The target is a DUF1801 domain-containing protein from Sneathiella.

Target sequence: MPQYQIENLDIAALYQSYPQNVRHQLLSIRHTIFELSDSSDEIGDIHETLKWGYPSYETKRPKTGTPIRLQWLPKKSQYGVFVHCQTDLIARFRQDHPEQEVDKNRGILFSEKADCPKETIQNFLYQALTYHKSKDNHLSLK

Starting binder: QSEEELIRKIRRLIRKIKRLVREKGSSEQVEALLRDAKEVLRENPSEELIDIMFDLDDFLYENSD

Co-folded model of the target and the binder:
């Protein structure tokens, strides 16, 4: 029996439309988002919605973090993990991982054929999912 | 039809949405304006328009119960 079933049929169909590695990697990241919420009292319930054509993951009851988006970028042959550009999450990630391609202040990018580094992404996801619990320490300094 | 015209249209829709949310106006009116914004984006998706819509999503998330 699969954990964390995708209940929204449009989201399920969207992931199924992706190339195999993109689908595999983004679903693995999705699984980690739900696992982090289940394993940490610092993270609210995960609500999965479709926003502007992309799966979005929000915390609720309580709101502990900032929304996370998972995206396939076929024109760039990439996939990525995205957050709001007003957070400092990407700026902090870039300091720790200067070799990793990022998209301005809003996303971490991977080649369609590449695996994402699991521990690195898990740490990033945790920071995003707890962003408002650490808001004064993690606000973007525009 | 230019990207600049689409950005202006989306920003106007966003101002209306934010005003309705702040004034605790009809959720039906907010949903209608969001549908209008989705139609603009569907016809001409761009990274800037999507980023603007995600900034609106942040506002709505922060103003939800």
């Amino acid at each position: 029996m699969p954990q964390y079933q995708i209940e929204n049929l449009d989201i399920a169909a969207l992931y199924q439309s992706y190339p195999q590695n993109v689908r595999h990697q983004l679903l693995s990241i999705r699984h980690t988002i739900f696992e982090l919420s289940d394993s940490s009292d610092e993270i609210g319930d995960i609500h999965e919605t479709l926003k502007w054509g992309y799966p979005s993951y929000e915390t609720k009851r309580p709101k502990t973090g900032t929304p996370i988006r998972l995206q396939w970028l076929p024109k760039k042959s990439q996939y990525g993990v995205f957050v709001h550009c007003q957070t400092d999450l990407i700026a902090r990630f870039r300091q720790d991982h200067p070799e990793q391609e990022v998209d301005k202040n809003r996303g971490i990018l991977f080649s369609e054929k590449a695996d994402c580094p699991k521990e690195t992404i898990q740490n990033f996801l945790y920071q995003a999912l707890t962003y408002h619990k650490s808001k004064d320490n993690h606000l973007s300094l525009k | 039809q230019s990207e600049e015209e689409l950005i202006r249209k989306i920003r106007r829709l966003i101002r209306k949405i934010k005003r309705l949310v702040r004034e605790k106006g009809s959720s039906e009116q907010v949903e209608a304006l969001l549908r209008d914004a989705k139609e603009v984006l569907r016809e001409n998706p761009s990274e800037e328009l999507i980023d603007i819509m995600f900034d609106l999503d942040d506002f709505l998330y922060e103003n939800s119960d």

All structures and effects on binding described here are computer predictions, not laboratory measurements.

The first mutant combines F54Q and Y61Q in the binder's third helix. F54 rests against target K51, W52 and R69, while Y61 lies along target E58, K63 and P67 and hydrogen-bonds to T59, K63 and G65. The mutant scores below the starting design, which remains the reference, the best design so far. No reliable binding mode emerges. Losing aromatic surface probably hurts, though the blame cannot be divided between the mutations.

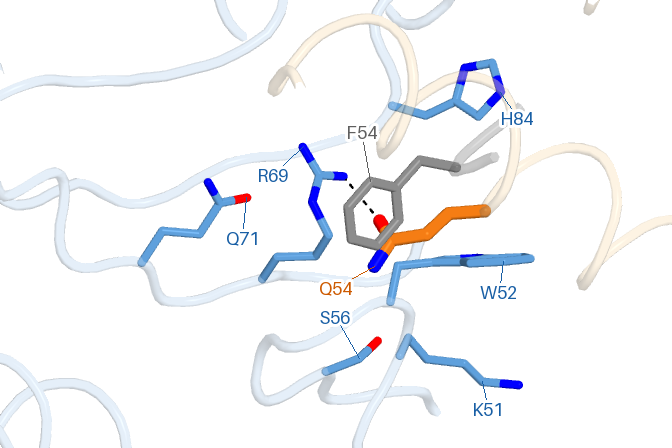
F54Q with target K51, W52 and R69, showing the old side chain in gray, the new one in orange and target residues in blue. These views use one predicted model apiece and draw its polar contacts as dashes; the description keeps to bonds found in a majority of the models.

F54M alone gives the same phenylalanine site a flexible, still hydrophobic side chain. It scores level with the reference and is not kept. Methionine retains target R69 but lets go of K51 and W52, so the ring seems dispensable here.

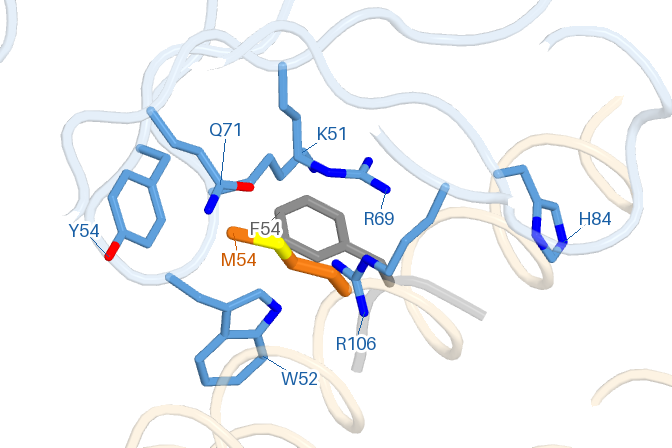
F54M with target K51, W52 and R69.

D58V replaces a third-helix aspartate that leans on target H84. The mutant comes out far ahead in the prediction and becomes the reference. Valine touches target P67 as well as H84, binder F54 trades target K51 and W52 for V83, and binder K18 reaches target K142. A small nonpolar group probably suits the proline and histidine rings better than a carboxylate, which is costly to strip of water.

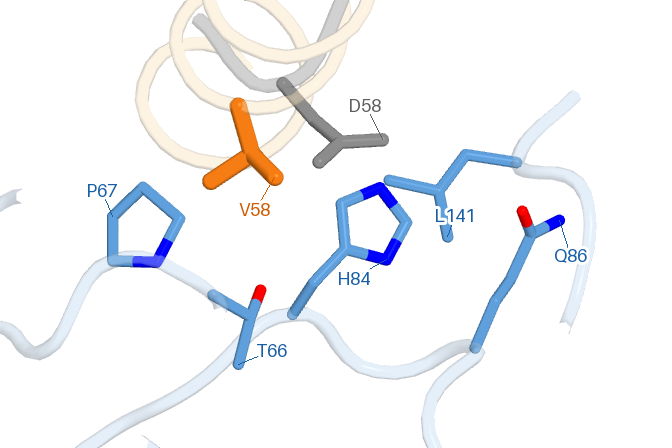
D58V with target P67 and H84.

Next, E47M is paired with F54M. Binder E47, early in the third helix, forms a salt bridge with target K76, and F54 now contacts R69 and V83. This pair scores far below the reference. M47 gives up the bridge for target L73, F82 and R106, M54 adds H84, and binder K18 loses target K142. These contacts do not clearly explain the drop.

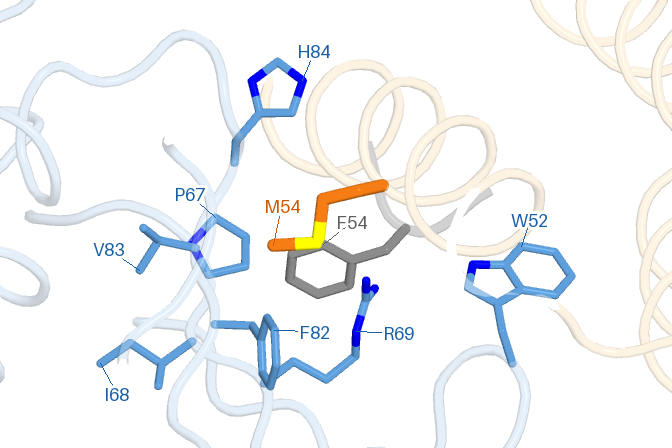
F54M with target R69, V83 and H84.

Another mutant joins F54M with E62L. Besides altering the residue against target R69 and V83, it removes a glutamate that hydrogen-bonds to target H132 and touches L141. The prediction puts it far behind. L62 lies against H132, L139 and L141 without the hydrogen bond, M54 keeps only R69, and binder D55 exchanges a salt bridge with target R106 for a hydrogen bond to H84. The lost polar pairings may matter, but neither mutation is isolated.

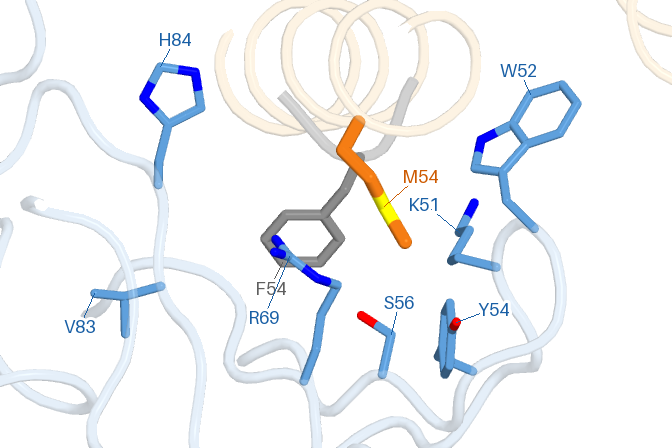
F54M with target R69, V83 and H84.

I50L and F54M change positions one helical turn apart, where the binder's isoleucine meets target Y54 and its phenylalanine meets R69 and V83. Together they score far above the reference, and both are carried forward. L50 stays on target Y54 and M54 adds H84, while binder A37, E47 and D51 gain contact with target W52, L73 and C85, respectively. Leucine's different branching may let the helix settle better alongside methionine.

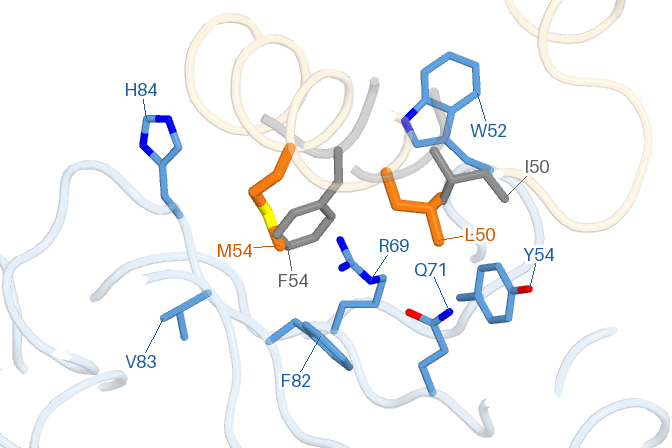
I50L and F54M with target Y54, R69, V83 and H84.

S64Q lengthens a serine in the binder's tail that hydrogen-bonds to target K63 through both backbone and side chain. It falls far behind in the prediction. Only the backbone bond survives. Serine may fit this spot better, although so small a contact change hardly accounts for the size of the loss.

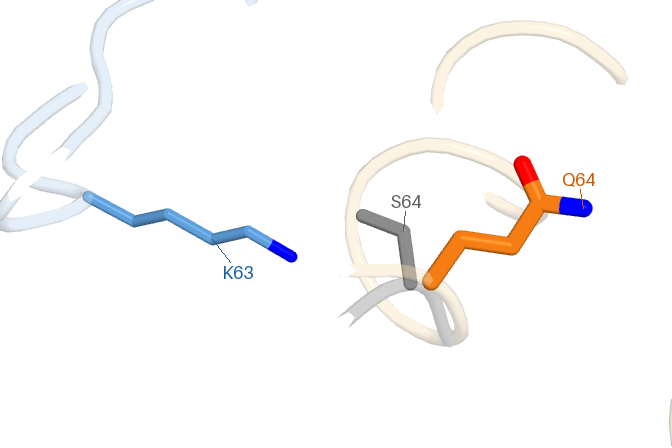
S64Q with target K63.

K38I comes together with D51W. Binder K38, in the second helix, only grazes target W52, whereas D51 touches C85 and forms a salt bridge with R106. The result scores far below the reference. I38 does reach W52, and W51 lies against target F82 and R106, but the bridge is gone and binder L34 and A37 leave W52. A bulky ring in place of the charge pair is a plausible cause, though K38I may contribute.

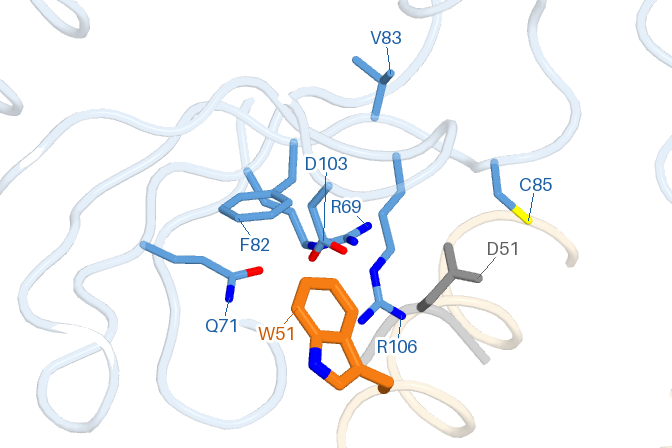
D51W with target F82, C85 and R106.

M53A trims a third-helix methionine that sits against target W52. The prediction is essentially unchanged, and M53 stays. Alanine still touches the tryptophan, and binder L56 moves into contact as L34 withdraws, suggesting that neighbors can make up for the shorter side chain.

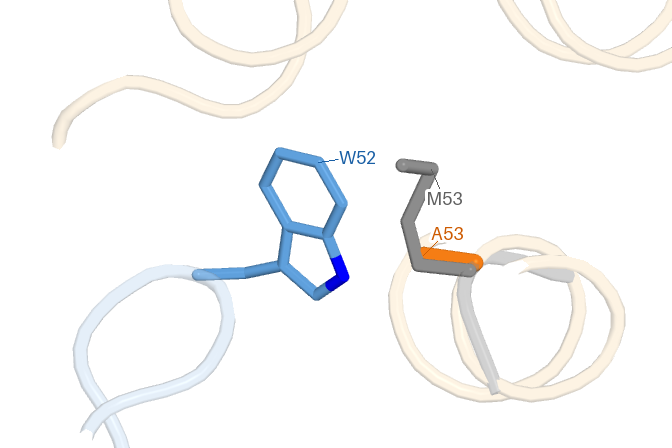
M53A with target W52.

The next pair is E48Q and D57E, both in the third helix. E48 just brushes target R106, while D57 rests on target K51 and hydrogen-bonds to W52. The mutant comes out far behind in the prediction. Q48 has no lasting contact. E57 keeps the hydrogen bond and gains a salt bridge with K51, yet binder E47, D51 and M54 lose target L73, C85 and V83, respectively. The longer acid may displace the helix, but E48Q cannot be excluded.

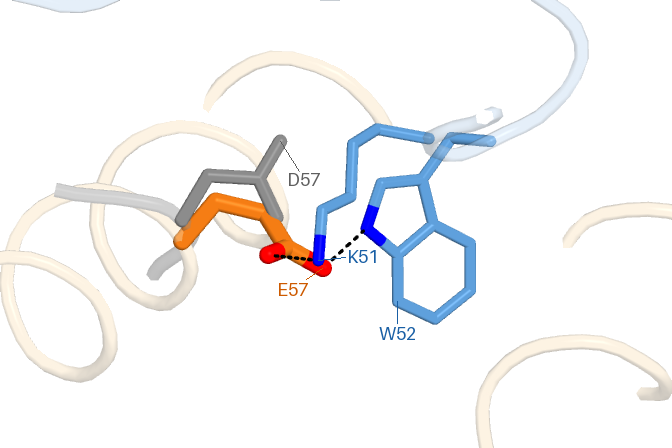
D57E with target K51 and W52.

Y61I swaps out the binder tyrosine that spans target E58, T59, K60, K63 and P67 and hydrogen-bonds to T59 and K63. Isoleucine scores far below it. Only the K63 and P67 contacts remain, without the hydrogen bonds, and binder S64 loses its backbone bond to K63. Hydrophobicity alone appears unable to replace the ring's reach and its hydroxyl.

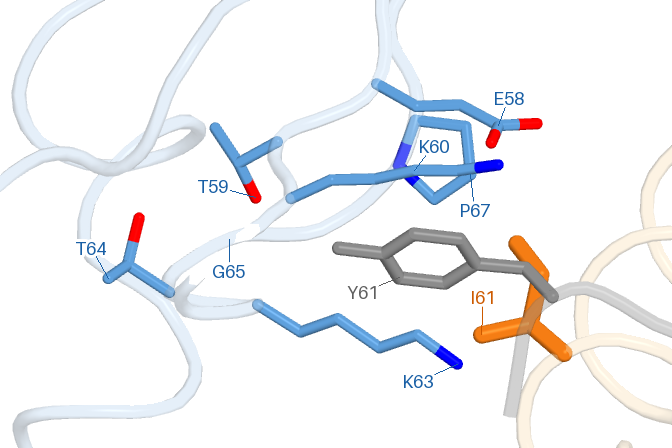
Y61I with target E58, T59, K63 and P67.

E47M is now made on its own, replacing a glutamate that touches target L73 and pairs with K76. It comes out ahead in the prediction and becomes the reference. Methionine spreads across target Q71, L73, F82 and R106, and its backbone hydrogen-bonds to R106. Covering this partly nonpolar patch plausibly outweighs the salt bridge. The earlier, much poorer mutant with M47 and M54 differs only in having isoleucine at 50, so this combination appears to depend on L50.

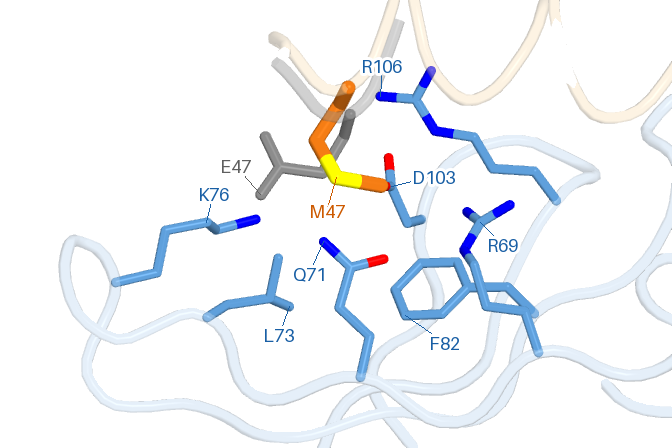
E47M with target Q71, L73, K76, F82 and R106.

D57G removes the binder side chain that lies on target K51 and hydrogen-bonds to W52. The score drops far below the reference. Glycine scarcely reaches W52, and binder M47 loses both target F82 and its bond to R106. The aspartate probably helps position the helix, which glycine may also destabilize.

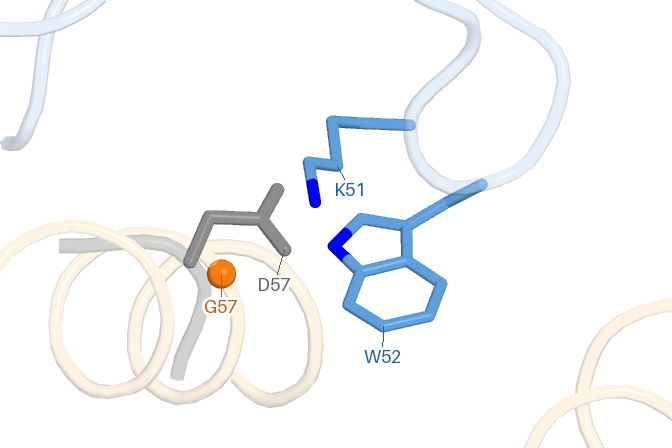
D57G with target K51 and W52.

E62D shortens a glutamate at the end of the third helix, whose contact is now a backbone hydrogen bond to target K63. Mutant and reference score about the same, so E62 is retained. The bond persists, as expected for one that does not involve the side chain.

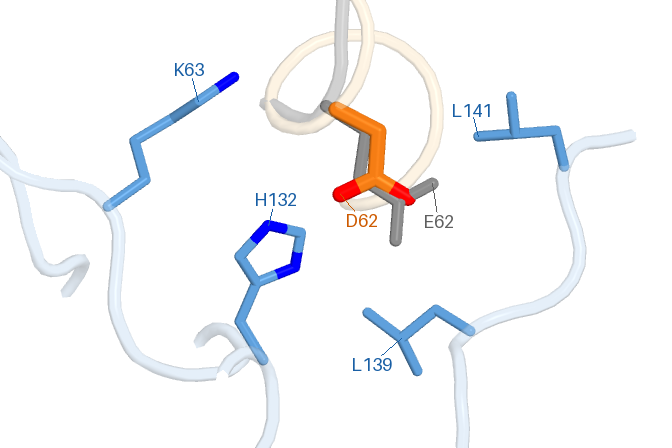
E62D with target K63 and H132.

K38V and Y61Q alter the binder lysine at the fringe of target W52 and the tyrosine bonded to target T59, K63 and G65. This mutant lands far behind in the prediction, and no dependable placement is found for it. Y61Q is the likelier cause, since every mutant lacking the tyrosine fares worse, but K38V is never tested alone.

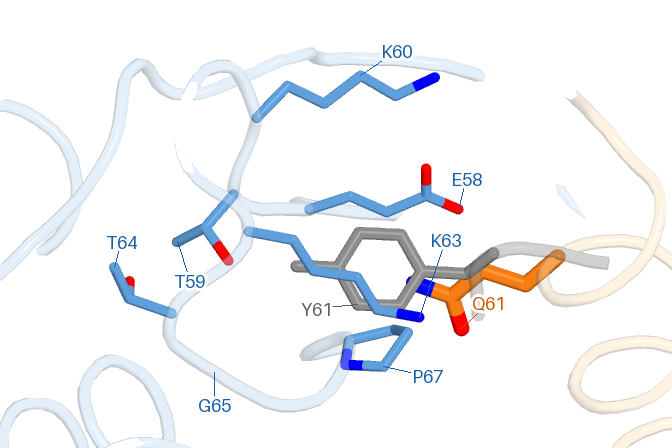
Y61Q with target T59, K63, G65 and P67.

M54F restores phenylalanine where the binder's methionine contacts target R69, V83 and H84. It scores far below the reference. The ring touches target Y54, P67, R69, F82 and V83 but not H84, while binder M47 loses its bond to target R106 and D51 leaves C85. The two residues are interchangeable in the starting design, so methionine's flexibility seems to matter once M47, L50 and V58 surround it.

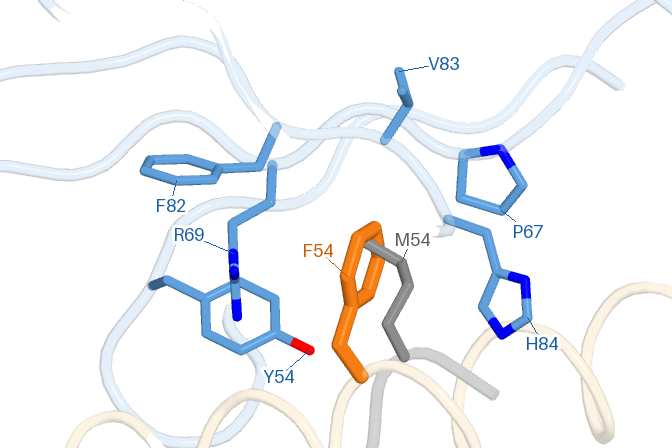
M54F with target Y54, R69, F82, V83 and H84.

The best design carries E47M, I50L, F54M and D58V. It scores far above the start, and its interface is predicted with confidence.

Final binder: QSEEELIRKIRRLIRKIKRLVREKGSSEQVEALLRDAKEVLRENPSMELLDIMMDLDVFLYENSD

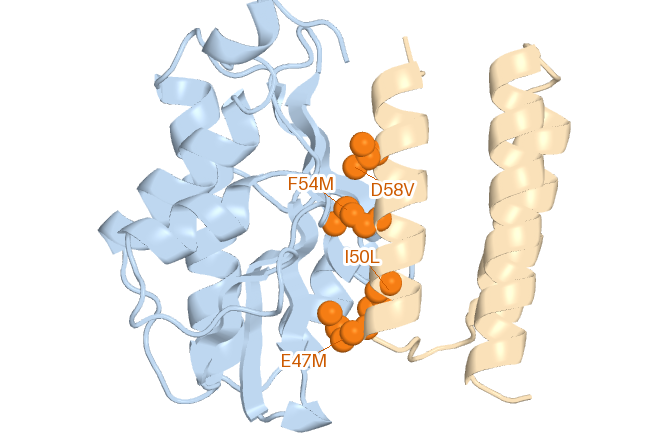
The final complex, with the target in pale blue, the binder in pale orange and the changed side chains as orange spheres.

Against this target, the predictions favor a binder helix with a moderately sized nonpolar stripe: methionine at 47 over target L73 and F82, leucine at 50 on target Y54, methionine at 54 by R69, V83 and H84, and valine at 58 against P67 and H84. Positions 47, 50 and 54 are best chosen together. Target W52 is covered by binder L34, A37, L41 and M53, the last of which tolerates alanine.

The favored polar anchors are aspartate at 51 for target R106, aspartate at 57 for K51 and W52, tyrosine at 61 for the stretch from target E58 to P67, and serine at 64 for K63. Either acid serves at 62. The predictions disfavor replacing Y61, glycine at 57, glutamine at 64 and phenylalanine at 54 within the finished stripe. Tryptophan at 51, glutamate at 57 and leucine at 62 are suspect, though seen only in double mutants. Added contacts or a new salt bridge do not by themselves improve predicted binding.